Target: TRASH domain-containing protein from Lachnospiraceae (the sequence may be one domain of it): MKEAHCKHCGKRIYNDEIALNIKIFGKQVGYIRCYDCLSEFLGCKSDKLRKTSLFYKNTGCSIFQVKYTYEGEPNE
Binder, the starting nanobody: EVQLVESGGGVVQPGGSLRLSCVASRITYKLNAMAWYRQTPGNQRDWLATIGKRGRTRYADSVKGRFTVSRDNAKNTVYLQMNSLRPEDTALYYCRDILDDYWGQGTLVTVSS

The predicted pose of the binder on its target:
């Protein structure tokens, strides 16, 4: 099983973090940060990013409906 | 209700420069982390640049070195300085409040001789 990791701090990241990076920076993001590192970059609290991801999921954003298996690659 | 308003678009010759501005419609709304995108007809919006609330920036490779995003928090305004413009930069340019997902209506930039 392949695992995605934050390019800044190395911690394991999961589907919603991957989706949020793609939503912000586009499909060819190439450099995915976890909620903690992304929130530091953006100047917000990491909890705000978790709520933002939940908002997109609940409103049907297709990026958040995809299951990613490795660093932004959609599951076959 | 918050709306973002882009301005500064226009017609410019190749090699020219333009500075776009982005403000919120409500004076009490403080802009968060902001991003610029552009769109040509029939295509998806392309991410160009992001600026965090504290001024950290990130750029798409296609505009790095030519475009600079900046902010003036006292004026609650975010800017996109576009230099060395090319005909392929012709597009509708949007600002976005990333955290609350507000968008503007766009400002048109046309680069042609």
């Amino acid at each position: 099983m392949k695992e995605a990791h934050c390019k800044h701090c190395g911690k394991r990241i999961y589907n919603d973090e991957i989706a949020l990076n793609i939503k912000i920076f586009g499909k060819q993001v190439g450099y995915i940060r976890c909620y903690d590192c992304l929130s530091e970059f953006l100047g917000c609290k990491s909890d705000k990013l978790r709520k933002t991801s939940l908002f997109y999921k609940n409103t049907g954003c297709s990026i958040f409906q995809v299951k990613y298996t490795y660093e932004g690659e959609p599951n076959e | 209700e918050v709306q973002l308003v882009e301005s500064g678009g226009g017609v410019v010759q190749p090699g020219g420069s333009l500075r776009l501005s982005c403000v919120a419609s409500r004076i009490t709304y403080k802009l968060n982390a902001m991003a610029w995108y552009r769109q040509t007809p029939g295509n998806q919006r392309d991410w160009l640049a992001t600026i965090g609330k504290r001024g950290r920036t990130r750029y798409a490779d296609s505009v790095k070195g030519r475009f600079t995003v900046s902010r003036d928090n006292a004026k609650n305004t975010v800017y996109l300085q576009m230099n060395s413009l090319r005909p392929e930069d012709t597009a509708l340019y949007y600002c976005r409040d990333i955290l609350d997902d507000y968008w503007g209506q766009g400002t048109l930039v046309t680069v042609s001789s």

Every structure and every outcome below is computed by a structure prediction model; none has been checked by experiment.

## D to Q at position 100

The first design makes one mutation, D to Q at position 100 (counting straight along the chain), in CDR3. If it goes ahead, the parent sequence is predicted to remain the better binder of the target, by a wide margin. In the parent, D100 forms a salt bridge with the target's K48. For Q100 the model finds no placement it trusts. Glutamine is polar but uncharged, so the likely reason is that it cannot replace the attraction between D100 and a lysine. The parent sequence stays as it is.

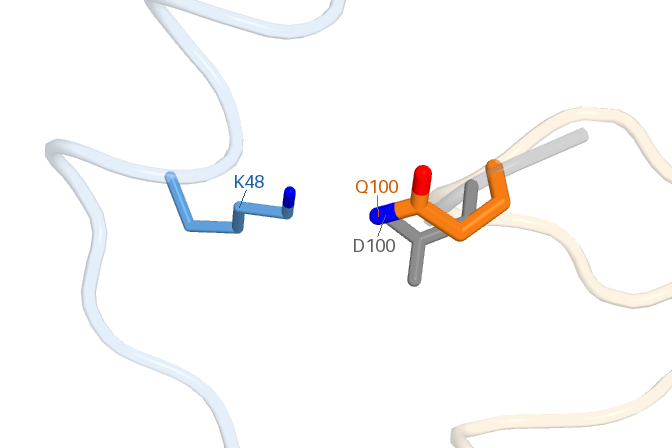
D to Q at position 100 beside the target's K48, with the old side chain in gray, the new one in orange and the target in blue. In every panel, a dashed line is a polar contact in that particular model; only those that persist from model to model count as bonds in the text.

## I to M at position 98

Still in CDR3, this design changes I to M at position 98. The mutation likely makes the binder much looser than the parent sequence. I98 is a branched, greasy side chain that packs against the target's I24. M98 is greasy too, yet its position in the model is unreliable. Methionine is longer and more flexible, which may suit this spot poorly, so hydrophobic character alone does not seem to be enough. The parent is again retained.

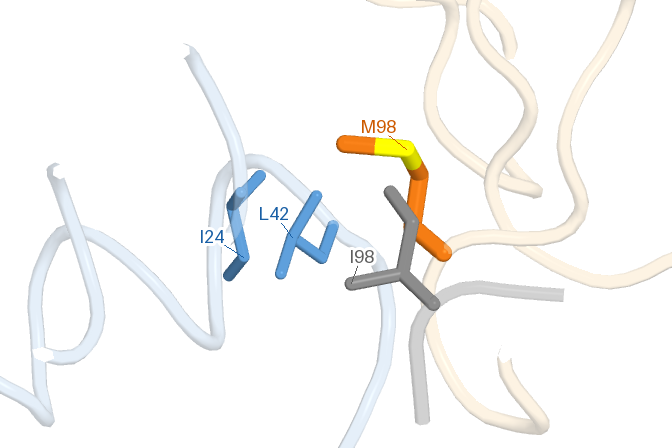
I to M at position 98, drawn with the target's I24 and L42.

## R to Q at position 96, with I to L at position 98

Two CDR3 mutations come together here: R to Q at position 96 and I to L at position 98. What the pair does to binding, relative to the parent sequence, is predicted to be a large reduction. R96 hydrogen-bonds to the backbone of the target's K23 and to Y56, and its positive charge lies close to that of K23. Q96 keeps only the bond to Y56. L98 still packs on I24, and the binder's D101 gains packing on F55. The contacts do not account for so large a loss, and the pairing hides which mutation matters more. The parent sequence is unchanged.

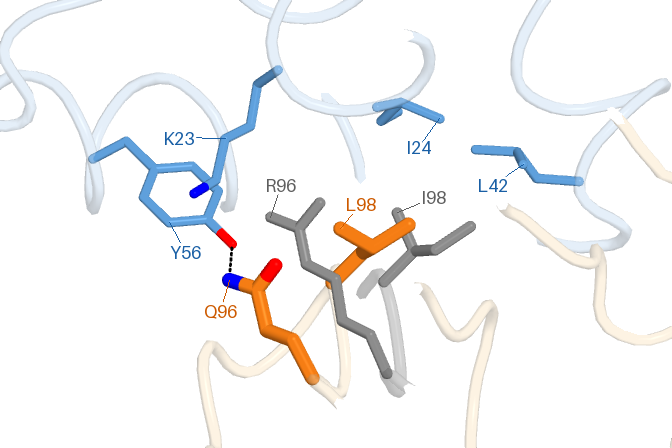
R to Q at position 96 and I to L at position 98, with the target's K23, I24, L42 and Y56.

## G to W at position 52, with K to Q at position 53

This design moves to CDR2, with G to W at position 52 and K to Q at position 53. Together the mutations are likely to be strongly detrimental to binding the target, relative to the parent sequence. G52 only grazes the target's F41 and L42, while K53 shares a backbone-to-backbone hydrogen bond with L42 and packs on G43. In the variant, neither new residue has a dependable position. Tryptophan is the largest side chain and glycine has none, so crowding is a plausible cause, though K53Q may contribute. The parent carries on.

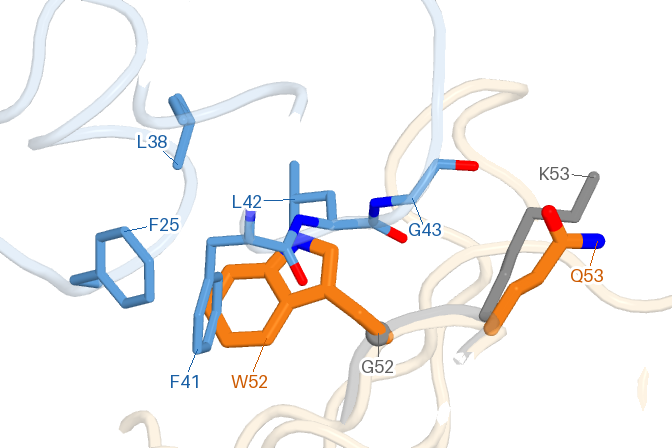
G to W at position 52 and K to Q at position 53, laid onto the parent's pose, with the target's F25, L38, F41, L42 and G43.

## K to L at position 53

Here position 53 changes alone, from K to L. If the mutation goes ahead, the parent sequence is expected to be the better binder of the target, by a clear but not extreme margin. L53 keeps both contacts that K53 makes: the backbone-to-backbone hydrogen bond with the target's L42 and the packing on G43. The listed contacts therefore do not explain the loss. The parent sequence stays in place.

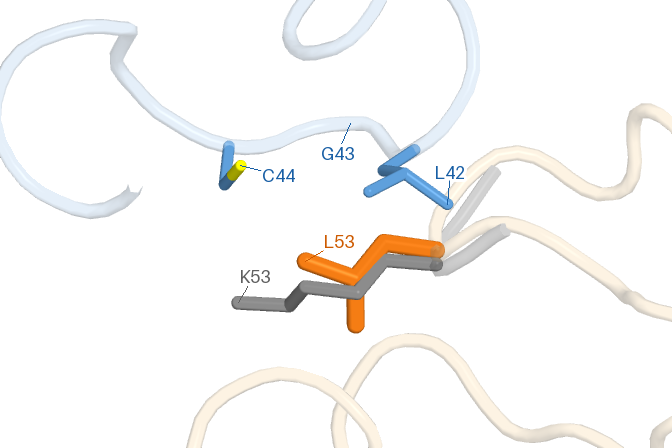
K to L at position 53, with the target's L42, G43 and C44.

## R to H at position 56

The next mutation is R to H at position 56, also in CDR2. It likely makes the binder looser than the parent sequence. R56 does two jobs, forming a salt bridge with the target's E40 and packing on F41. H56 keeps the packing but loses the salt bridge. Histidine is mostly uncharged at neutral pH, so a weaker pull on the acidic E40 is the probable reason. The parent is kept.

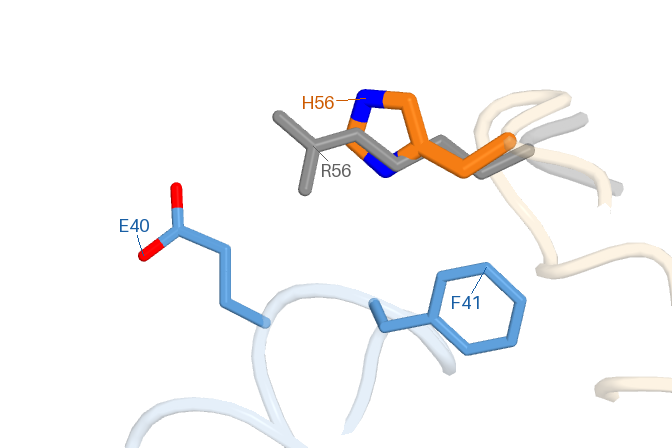
R to H at position 56, with the target's E40 and F41.

## T to L at position 57, with R to L at position 96

This design pairs T to L at position 57 in CDR2 with R to L at position 96 in CDR3. What the pair does to binding, relative to the parent sequence, is predicted to be a plain reduction. Position 57 only brushes the target's F41, before and after. L96 gives up both of R96's hydrogen bonds and keeps a faint touch on K23. Nearby, the binder's Y37 shifts its hydrogen bond from the backbone of I24 to that of K23, while W47 gains a bond to the backbone of I24 and packs on G26. Leucine cannot replace arginine's polar contacts, which may matter here, but the two mutations are not separated. The parent sequence remains.

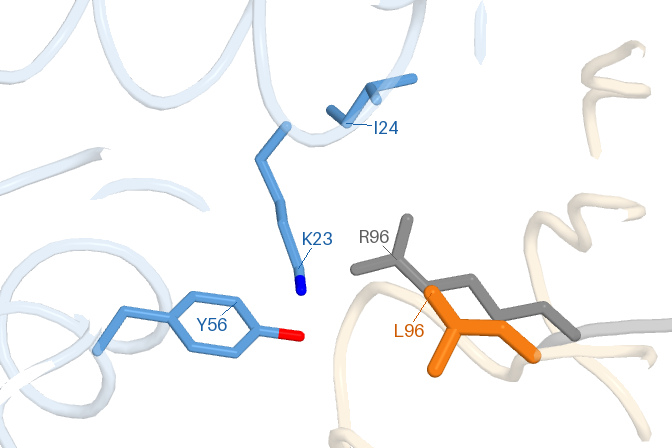
R to L at position 96, with the target's K23, I24 and Y56.

## D to Y at position 100

Position 100 returns, now with D to Y. The mutation is likely to be highly detrimental to binding the target, relative to the parent sequence. The salt bridge between D100 and the target's K48 is again at stake, and Y100 has no well-defined place in the model. Tyrosine is large and aromatic but carries no negative charge to offer the lysine, which probably counts against it, as it may for glutamine. The parent continues unchanged.

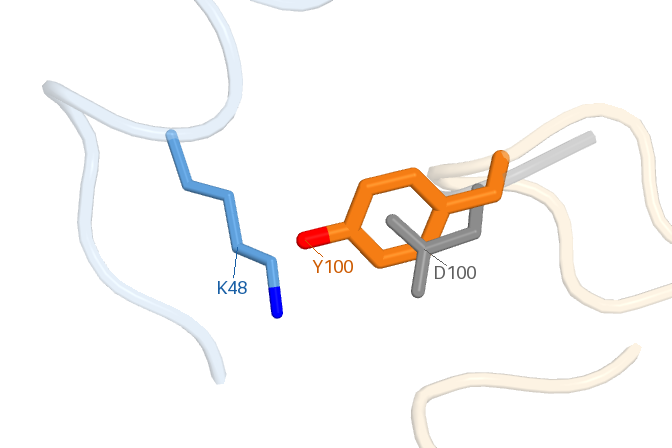
D to Y at position 100, with the target's K48.

## R to K at position 56, with R to M at position 58

Two CDR2 arginines change at once: R to K at position 56 and R to M at position 58. If both mutations go ahead, the parent sequence is predicted to be clearly outperformed as a binder of the target. K56 preserves what R56 does, both the salt bridge with the target's E40 and the packing on F41. R58 packs on F25, Y31 and F41 and hydrogen-bonds to the backbone of Y31; M58 keeps only the packing on F25 and F41. An uncharged, greasy side chain may simply suit those two aromatic rings, although the gain belongs to the pair. K56 and M58 both enter the new parent sequence.

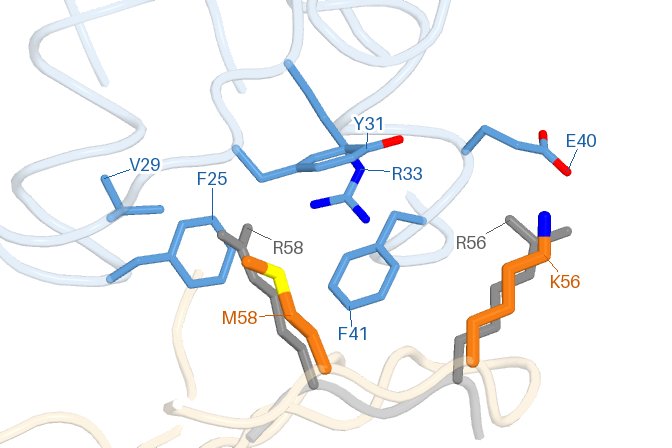
R to K at position 56 and R to M at position 58, with the target's F25, V29, Y31, R33, E40 and F41.

## K to T at position 53, with R to K at position 54

Built on the new parent, this design changes K to T at position 53 and R to K at position 54. The pair likely makes the binder neither tighter nor looser than the parent sequence. T53 keeps the backbone-to-backbone bond with the target's L42 and swaps packing on G43 for a hydrogen bond to its backbone. R54's hydrogen bond to the backbone of E40 disappears, and K54 finds no lasting partner. The contact kept at position 53 may help to offset that loss. With no predicted gain, the parent is not replaced.

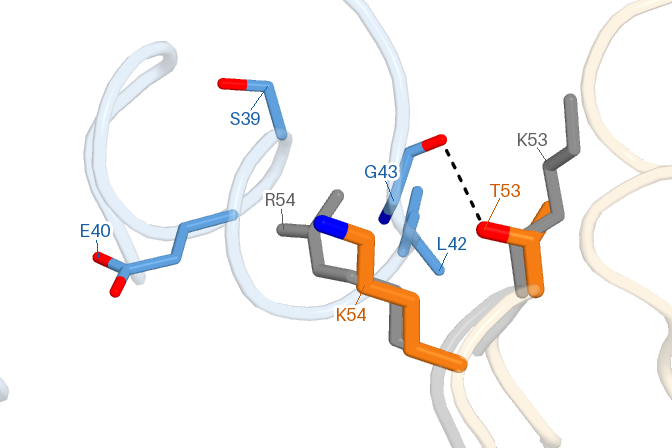
K to T at position 53 and R to K at position 54, with the target's S39, E40, L42 and G43.

## K to N at position 53, with K to Y at position 56

This design combines K to N at position 53 with K to Y at position 56. What the pair does to binding, relative to the parent sequence, is predicted to be a severe reduction. Neither N53 nor Y56 of the binder is placed with confidence. Tyrosine has no positive charge to pair with the target's E40, a likely part of the problem, but N53 may share the blame. The parent sequence holds.

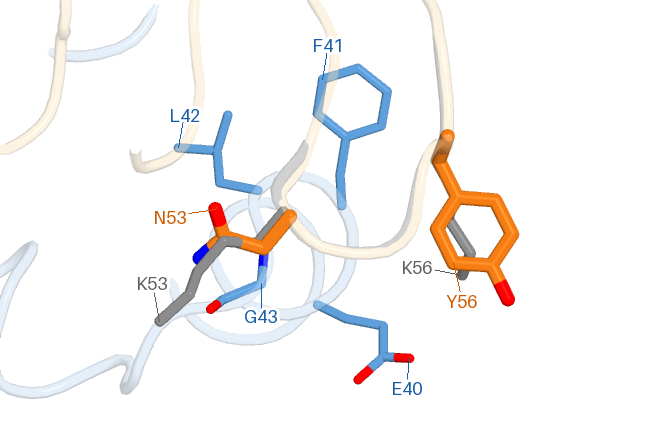
K to N at position 53 and K to Y at position 56, laid onto the parent's pose, with the target's E40, F41, L42 and G43.

## G to E at position 52

Position 52 now changes alone, from G to E. The mutation is likely to be very detrimental to binding the target, relative to the parent sequence. E52 does gain packing on the target's L42, but the neighboring K53 loses its backbone-to-backbone hydrogen bond with that same residue. A side chain where glycine has none may push this stretch of the loop out of place. The parent stays.

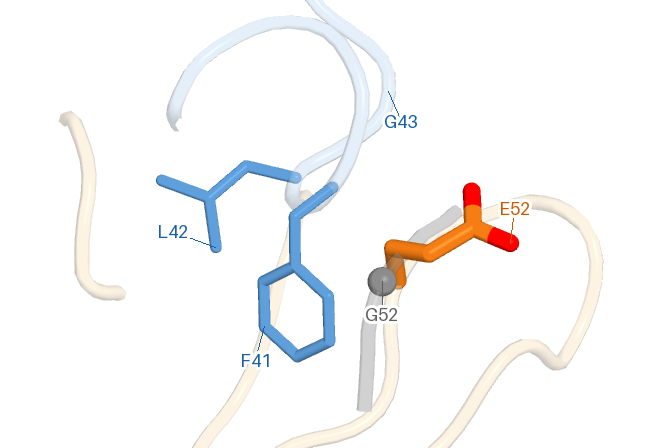
G to E at position 52, with the target's F41, L42 and G43.

## R to K at position 54

R to K at position 54 is now made by itself. If it goes ahead, the parent sequence is expected to be matched as a binder of the target. K54 loses R54's hydrogen bond to the backbone of the target's E40 and settles on nothing else. That bond therefore seems to contribute little. The parent sequence is retained.

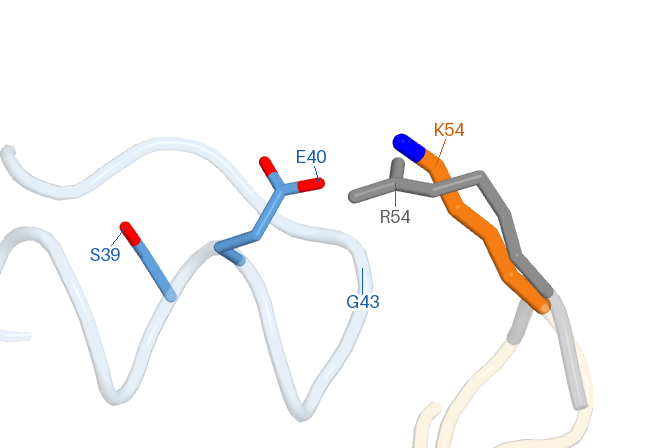
R to K at position 54, with the target's S39, E40 and G43.

## G to F at position 52, with K to Y at position 56

This design joins G to F at position 52 with K to Y at position 56. The pair likely makes the binder far looser than the parent sequence. The model is unsure where either aromatic residue belongs. Added bulk at position 52 and lost charge opposite the target's E40 are both plausible causes, and this design cannot separate them. The parent is unaltered.

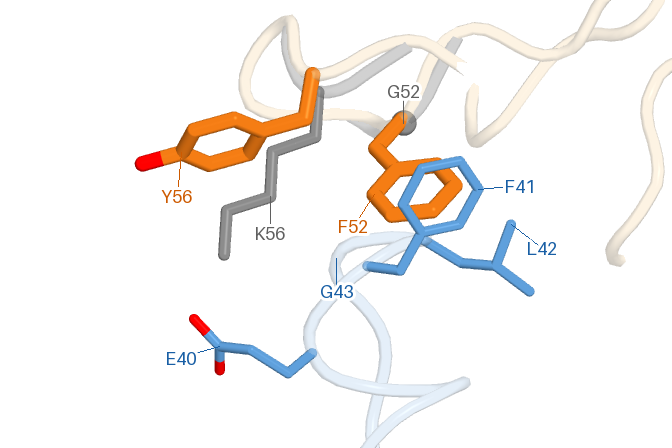
G to F at position 52 and K to Y at position 56, laid onto the parent's pose, with the target's E40, F41, L42 and G43.

## A to Y at position 33

In CDR1, this design changes A to Y at position 33. What the mutation does to binding, relative to the parent sequence, is predicted to be a large reduction. A33 is small and packs against the target's L42, whereas Y33 has no trustworthy position. Tyrosine is much bulkier, so there may be no room for it here. The parent sequence persists.

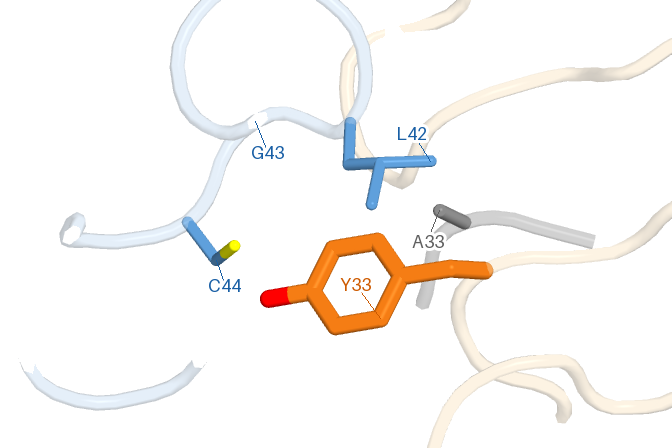
A to Y at position 33, with the target's L42, G43 and C44.

## R to A at position 96

The mutation here is R to A at position 96, in CDR3. It is likely to be clearly beneficial for binding the target, relative to the parent sequence. In this parent, R96 only skims the target's K23, I24 and Y56, and A96 touches nothing steadily. Its neighbors gain instead: I98 packs on K23 and makes a hydrogen bond from its own backbone to Y56, while L99 trades packing on C44 for packing on L42. A smaller side chain may let the rest of the loop settle closer. A96 joins K56 and M58 in the parent sequence.

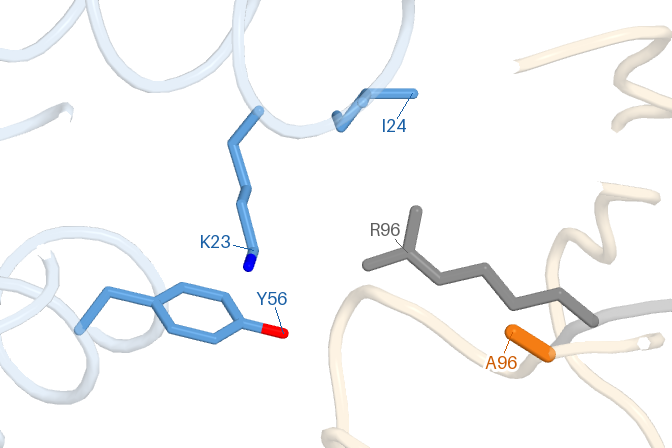
R to A at position 96, with the target's K23, I24 and Y56.

## The final design

The best design overall carries R to K at position 56, R to M at position 58 and R to A at position 96, and is predicted to bind far better than the starting nanobody.

Final binder: EVQLVESGGGVVQPGGSLRLSCVASRITYKLNAMAWYRQTPGNQRDWLATIGKRGKTMYADSVKGRFTVSRDNAKNTVYLQMNSLRPEDTALYYCADILDDYWGQGTLVTVSS

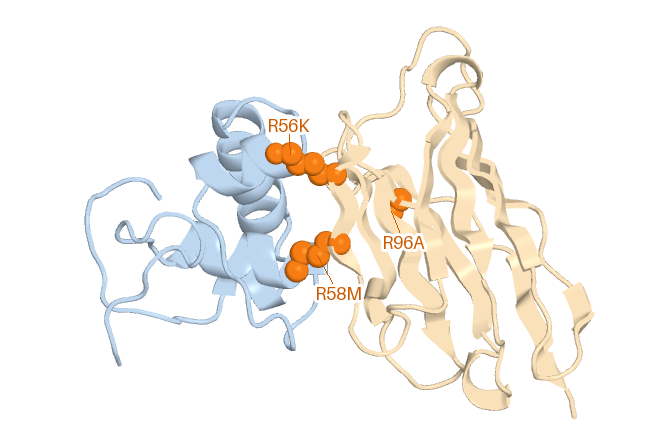
The whole final complex, with the target in pale blue, the binder in pale orange and the side chains that differ from the start as orange spheres.

## What this target wants from a binder

The predictions favor opposite charges at two points: an acidic D100 facing the target's K48, and a basic residue at position 56 facing E40. Lysine serves at 56 in the best design, while histidine alone is predicted to weaken binding. Between these points the surface is greasy. I98 packs on I24, and both replacements fare badly, though leucine is tried only alongside R96Q. M58 suits F25 and F41, with its credit shared with K56.

Small residues matter as well. The predictions favor keeping G52, since glutamate alone is costly and the bulky aromatics fail in pairs, and keeping A33 rather than tyrosine. At position 96, alanine is favored; glutamine and leucine fare worse, but only in paired designs on an earlier parent.

Position 53 is best left as lysine: leucine is predicted to weaken binding, and threonine, tried with R54K, brings no gain. Position 54 accepts arginine or lysine. Y37, W47, T50, L99 and D101 also touch the target in the final model, but no design here tests them.